# Side chains at the interface of a minibinder and a rust fungus protein

The target is a secreted protein from the Pucciniales, the rust fungi, or possibly one domain of it.

Target sequence: MSFQVGKIYSLACLAALILSLPSSLKAGLEVKVFPNNKFCLVVPKYPNTKIGDSEYSGGTTVWCRRNITSQGSTGHFNDGFWTRANLSYPKMGVVQITGCINPYACDRLNPHDDGGQYDSNGGQSGSGNPAGSFCSPYGSYVQLIEPSARRACIRCCTNPADCDTSHDTQGCKAAIPGDYYGCE

Starting binder: QLQDKNLTDEEAHEKHKEFFKNALEQAEQQGVNPQLIEIGKIRLKAFDDDSDIDVEQYQQIAQQVAQQQ

In silico complex, binder last:
């Protein structure tokens, strides 16, 4: 049964869906948010580094779950990095992981760090932090790690407007509402 | 009673992928700029967790499209 016949998509809507933010793929650092705990996250390149101290050219990398790789990935999280992970789809074209982490299970992090944000920042003149970083499946993303609060979150979005980057000092609960039960 | 809550993560992922795939197919049939369709096909590959995304190709096409506004 053809449910989509002339009903769901205008030409303008189809073009907008396809055109989201091409320049966000510049540097090639790829995060991933997929079912079955298949993920890749931006982390500091060097050990025991606060997120904010990594925000310079060459200060970041991508690590993935064991047996997963991505563009630009250089390492793997230990099993149990997420002590609680909830994958959810708050709307069409948006996927996120919210939850709790063991900050000692990733030696890139400083466990006493209050945290910080990485994002694709719409890819344009801002180009993202790290520059040119992007998400599969959707392209745009916002990611926070809060080691001292034992929290982390990532949201990937087809439409960059759904990946609001303005909450970088307010943490995961403000930036990416979701399940954070029992992190502390 | 909770219909959407019976959807596994894999089923939700496939639903979102199918939505994007159908939108791209309709855009191609309606004659949307072939360079935009090419960008869309690269993005569709990003729904596969083992895909190798050709970022240079993506950026090249995106720059060409941006210059044509």
């Amino acid at each position: 049964m053809s449910f989509q016949v002339g009903k769901i998509y205008s030409l303008a809507c189809l073009a907008a869906l396809i055109l989201s933010l091409p320049s966000s793929l510049k540097a090639g650092l790829e995060v991933k948010v997929f079912p079955n705990n298949k993920f890749c996250l931006v982390v500091p390149k060097y050990p025991n580094t606060k997120i904010g101290d990594s925000e310079y050219s060459g200060g970041t990398t991508v690590w993935c779950r064991r047996n997963i790789t991505s563009q630009g990935s250089t390492g793997h999280f230990n099993d149990g990095f997420w002590t609680r992970a909830n994958l959810s789809y708050p709307k069409m074209g948006v996927v996120q992981i919210t939850g709790c982490i063991n900050p000692y299970a990733c030696d890139r992090l400083n466990p006493h760090d209050d945290g910080g944000q990485y994002d694709s920042n719409g890819g344009q003149s801002g180009s993202g932090n790290p520059a040119g970083s992007f998400c599969s499946p959707y392209g745009s993303y916002v990611q926070l790690i809060e080691p001292s609060a034992r929290r982390a979150c990532i949201r990937c979005c087809t439409n960059p407007a759904d990946c609001d980057t303005s909450h970088d000092t307010q943490g995961c609960k403000a930036a990416i509402p979701g399940d954070y039960y029992g992190c502390e | 009673q909770l219909q959407d809550k019976n959807l596994t993560d894999e089923e939700a992922h496939e639903k979102h992928k199918e939505f994007f795939k159908n939108a791209l197919e309709q855009a191609e049939q309606q004659g949307v700029n072939p360079q935009l369709i090419e960008i869309g096909k690269i993005r569709l590959k990003a729904f596969d967790d083992d895909s190798d995304i050709d970022v240079e190709q993506y950026q090249q096409i995106a720059q060409q499209v941006a210059q044509q506004q």

All structures and binding outcomes here are computed predictions, and none comes from an experiment.

The binder has 69 residues and three helices. Helix 1 runs across target P35, Y89 and M92 toward Y9, L17 and I18. Helix 2 meets target L19, S20 and the loop holding P137 and Y138, while helix 3 rests against target P22, L25 and K26. Each mutant is made from, and compared with, the best design so far, called the incumbent.

## 1. L36E

This helix 2 swap is predicted to bind more tightly. Like leucine, glutamate packs on target L19, presumably through its carbon stem. Elsewhere, binder Q30 and R43 gain hydrogen bonds to the backbone of target Y9 and I18 respectively, while binder H16 loses its bond to target Y138. The local contact alone does not explain the gain. L36E becomes the incumbent.

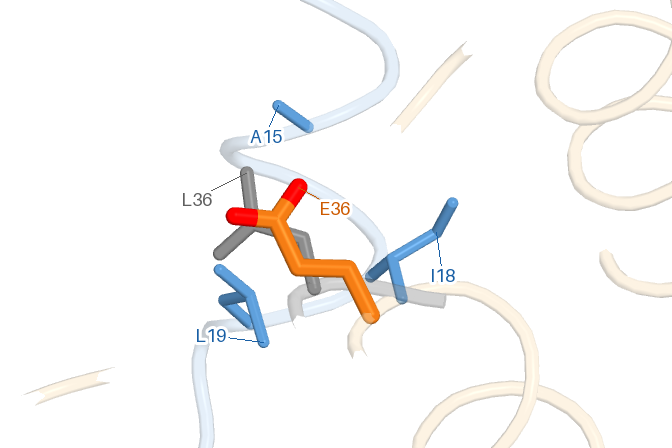
L36E near target A15, I18 and L19, with the old side chain gray, the new one orange and target residues blue. In every panel, a dashed line is a polar contact in that particular model; the discussion ignores those that don't recur across predictions.

## 2. E36D/A62G

The pair is computed to be strongly unfavorable. The binder adopts a different pose, in which the shorter D36 leaves target L19 and only grazes L25. In helix 3, G62 loses alanine's contact with target S23. Reduced reach or glycine's tendency to loosen helices could each be responsible.

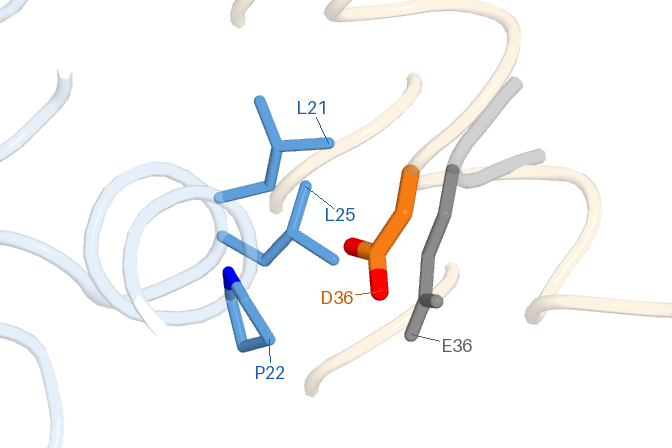
E36D near target L21, P22 and L25, with the old binder laid onto the new pose.

## 3. F47W/Q59T

This mutant is a far poorer predicted binder. In helix 2, tryptophan keeps phenylalanine's packing on target P137 and Y138 and adds F34, but the pose changes. In helix 3, the shorter threonine loses glutamine's hydrogen bonds to the backbone of target L25 and K26. The blame cannot be divided between the swaps.

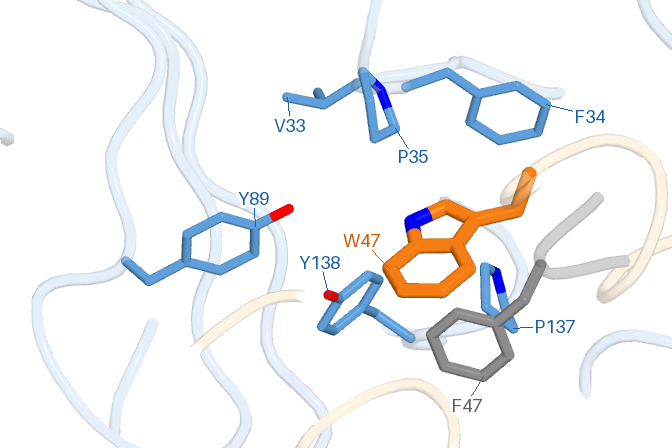
F47W among target F34, P35, Y89, P137 and Y138.

## 4. Q26H

The predicted effect is large and negative. From helix 1, glutamine hydrogen-bonds to the backbone of target K7 and Y9 and packs on I8 and L14. Histidine holds no lasting contact, the pose shifts, and binder Q30 also loses its bond to target Y9. A flexible amide can donate and accept hydrogen bonds along an exposed backbone, in a geometry the ring probably cannot match.

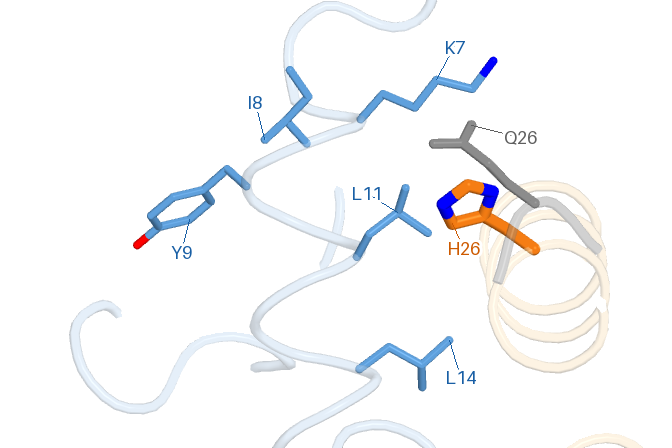
Q26H beside target K7, I8, Y9 and L14.

## 5. K15A/E36L

Predicted binding is about unchanged. Position 15 in helix 1 only brushes target M92 as lysine or alanine, and the restored L36 packs on target L19 as glutamate does. Unless K15A masks a loss, glutamate's advantage is less secure than the first mutant suggests. The incumbent keeps K15 and E36.

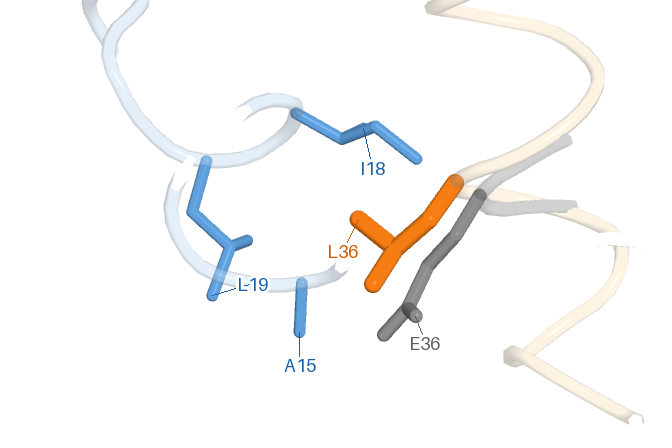
E36L beside target A15, I18 and L19.

## 6. H16R

With arginine at this helix 1 position, the design is predicted to bind more weakly. Histidine hydrogen-bonds to the backbone of target K91 and G93. Arginine bonds to that of Y89 and K91 and packs on Y138, but gives up G93. The long side chain may fit this loop poorly, making the lost G93 bond a plausible cost.

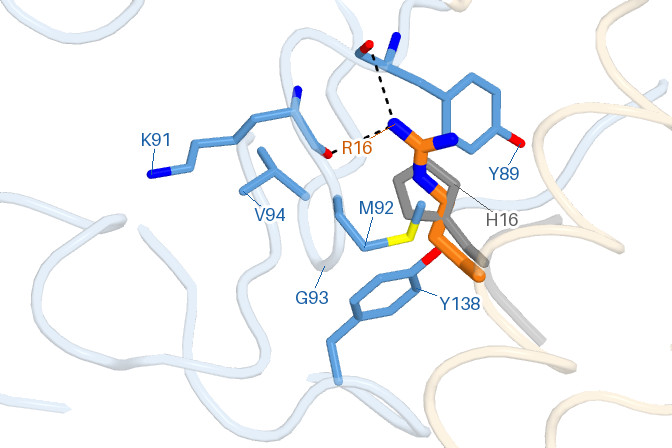
H16R among target Y89, K91, M92, G93 and Y138.

## 7. K15E

Reversing this charge is computed to be roughly neutral. Either side chain makes only glancing contact with target M92, so position 15 appears too peripheral for charge to matter. A salt bridge forms between binder D52 and target K32 without evident benefit, and the incumbent stays.

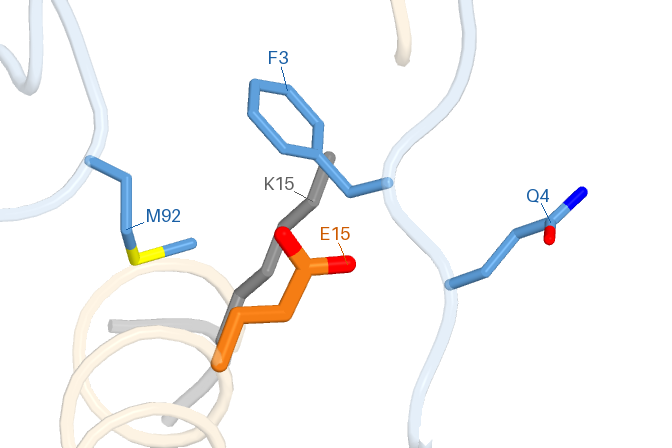
K15E near target F3, Q4 and M92.

## 8. V32E/E56I

Together these swaps are computed to be unfavorable. Binder V32, in the loop after helix 1, packs on target L11, and glutamate loses that contact. In helix 3, E56 scarcely reaches target K26, and isoleucine has no stable partner. The pose shifts, and binder Q26 and Q30 lose their bonds to target Y9. Removing a hydrophobic contact may loosen this end of the interface, though E56I could contribute.

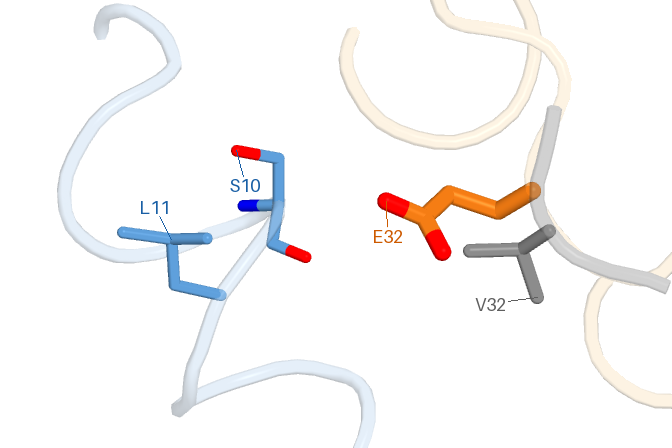
V32E beside target S10 and L11.

## 9. Q30N/R43W

The result is a poorer predicted binder. In helix 1, the shorter N30 loses glutamine's bond to the backbone of target Y9. In helix 2, R43 hydrogen-bonds to target S20 and to the backbone of L17, I18, P137 and Y138. Tryptophan, in a different pose, instead packs on target L21, P22, S136 and P137 and bonds to E30. The new contacts apparently fail to repay what the two swaps remove.

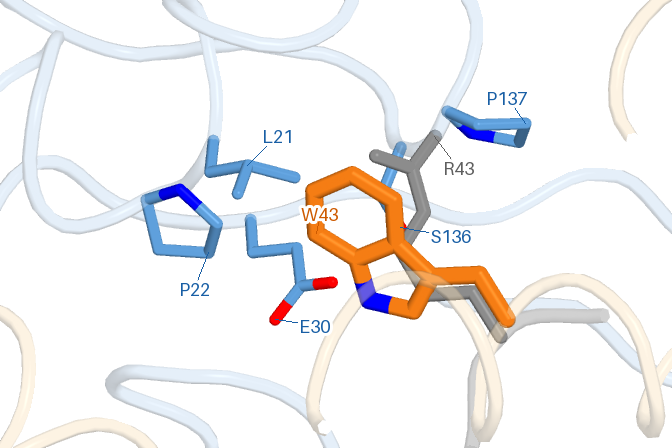
R43W near target L21, P22, E30, S136 and P137, with the old binder laid onto the new pose.

## 10. R43K/E56I

This mutant is predicted to bind far more weakly. It cannot be placed reliably on the target, so its contacts are unknown. Lysine keeps the positive charge but lacks arginine's broad guanidinium group, which can bridge backbone carbonyls from separate loops. That is a likely cause, although E56I is again present and is never tested alone.

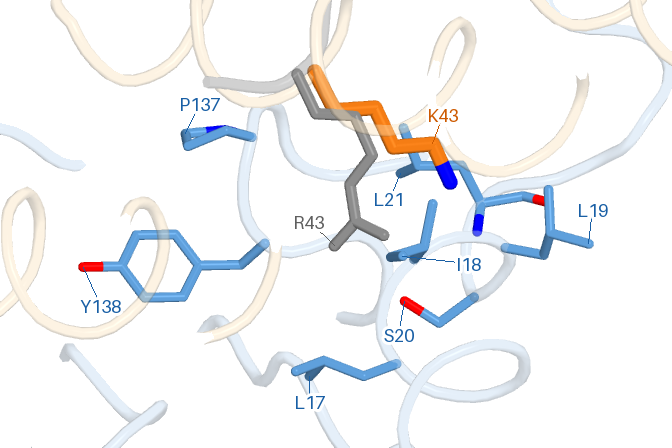
R43K near target L17, I18, S20, P137 and Y138, with the mutant laid onto the incumbent's pose.

## 11. H16E

Here the predicted effect is negligible. Glutamate retains histidine's packing on target Y89 and M92 and its bond to the G93 backbone, while exchanging the K91 bond for one to Y138. Set beside H16R, this suggests that reaching G93 matters more than having a ring. The incumbent keeps H16.

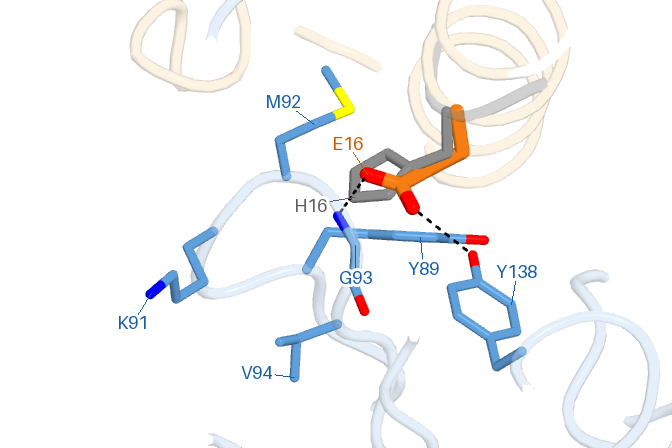
H16E among target Y89, K91, M92, G93 and Y138.

## 12. E18A

The mutant is an equally good predicted binder, or nearly so. Neither side chain at this helix 1 position stays in contact with the target, and alanine suits a helix, so there is probably little to gain or lose. The swap is not carried forward.

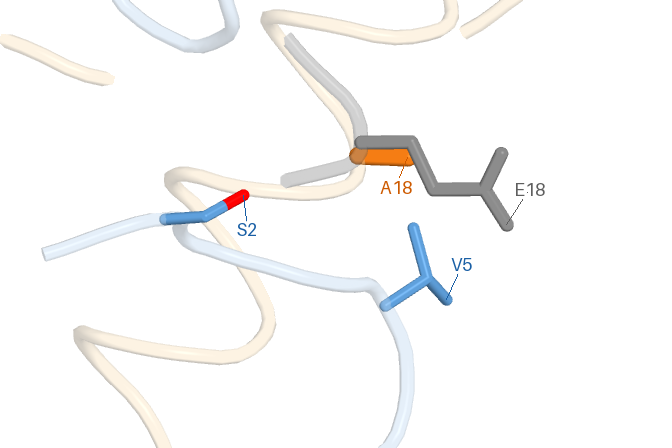
E18A with target S2 and V5.

## 13. Q26I/I53K

These swaps are computed to be highly unfavorable, and no dependable pose emerges. Isoleucine's side chain cannot make the hydrogen bonds that Q26 makes to target K7 and Y9, which fits the result of Q26H. Binder I53, in the loop before helix 3, only skims target E30 and S136, but its replacement may add to the loss.

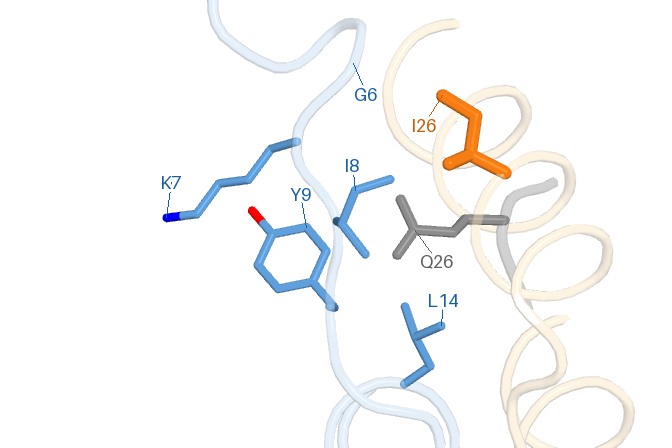
Q26I near target K7, I8, Y9 and L14, with the mutant laid onto the incumbent's pose.

## 14. F19M/F20M

Predicted binding is much weaker, with no trustworthy placement of the binder. In the incumbent's helix 1, F19 packs on target Q4, Y9 and M92, and F20 on target L17. Methionine is hydrophobic too, but it is flexible and has no flat ring, so the patch may depend on shape.

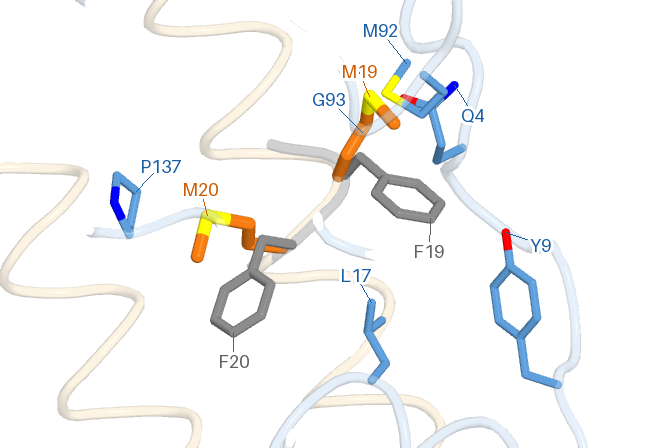
F19M/F20M near target Q4, Y9, L17 and M92, with the mutant laid onto the incumbent's pose.

## 15. F20L

This single swap has a large negative predicted effect and leaves the pose unresolved. Position 20 is therefore sensitive by itself, while F19's own share stays unknown. Phenylalanine's ring may fill space against target L17, or brace the binder's helices, in a way leucine cannot.

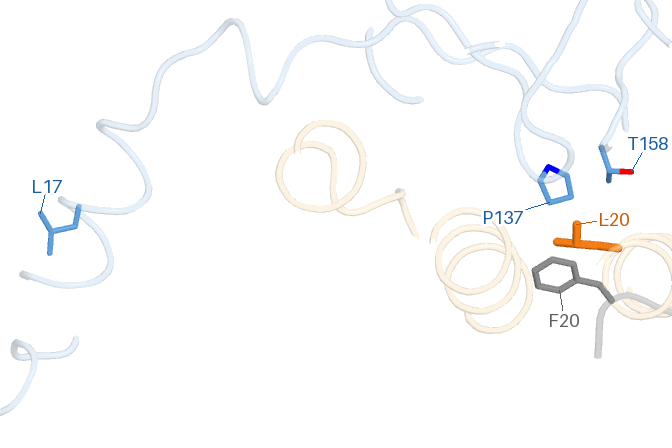
F20L near target L17, P137 and T158.

## 16. D9P/H16N

This mutant is a better predicted binder. P9 keeps aspartate's contact with target P35 and drops L87; proline is often tolerated near the start of a helix, where this one sits. N16 keeps the bond to the backbone of target G93, trades K91 for V94, and also bonds to Y138. Nearby, binder H13 gains packing on target Y89, and F19 on G93. The compact amide may let helix 1 settle against this loop, but neither swap is tested alone. Both join the incumbent.

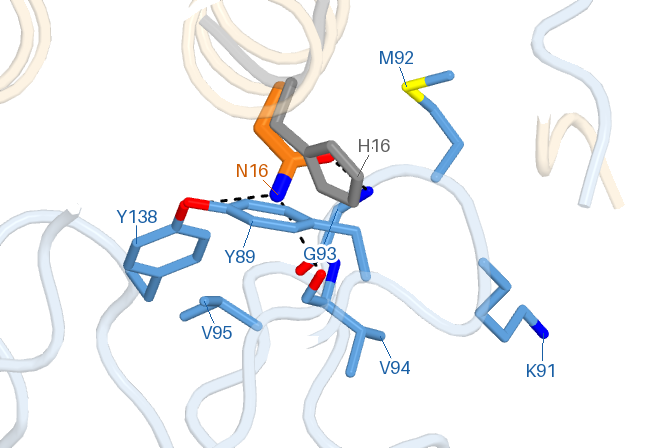
H16N among target Y89, M92, G93, V94 and Y138.

## What the target wants

The best design is D9P/H16N/L36E. It has a confidently modelled interface and is predicted to bind far more tightly than the starting design.

Final binder: QLQDKNLTPEEAHEKNKEFFKNALEQAEQQGVNPQEIEIGKIRLKAFDDDSDIDVEQYQQIAQQVAQQQ

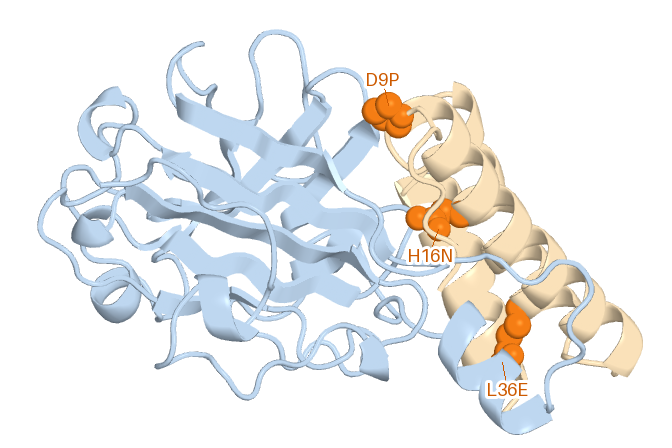
The final complex, with the target pale blue, the binder pale orange and the changed side chains as orange spheres.

The predictions favor polar side chains that reach the target's exposed backbone. The clearest case is binder Q26 against target K7 and Y9, with Q30 alongside. Binder R43 ties target I18 and S20 to P137 and Y138, though it is only ever changed with a second swap. Position 16 appears to need a side chain that bonds to target G93, and the best design uses asparagine, together with P9.

For packing, the predictions favor phenylalanine at binder position 20, against target I18 and T158 in the final model. Less direct evidence supports keeping F19, V32, F47 and Q59. Position 36 accepts glutamate or leucine against target L19, and positions 15 and 18 tolerate the swaps tried.

The swaps to avoid on this evidence are H16R, Q26H and F20L, with caution about any replacement of R43 or a shorter side chain at 36. In these predictions, matching charge or hydrophobicity is often not enough: reach, shape and hydrogen-bond geometry also seem to count.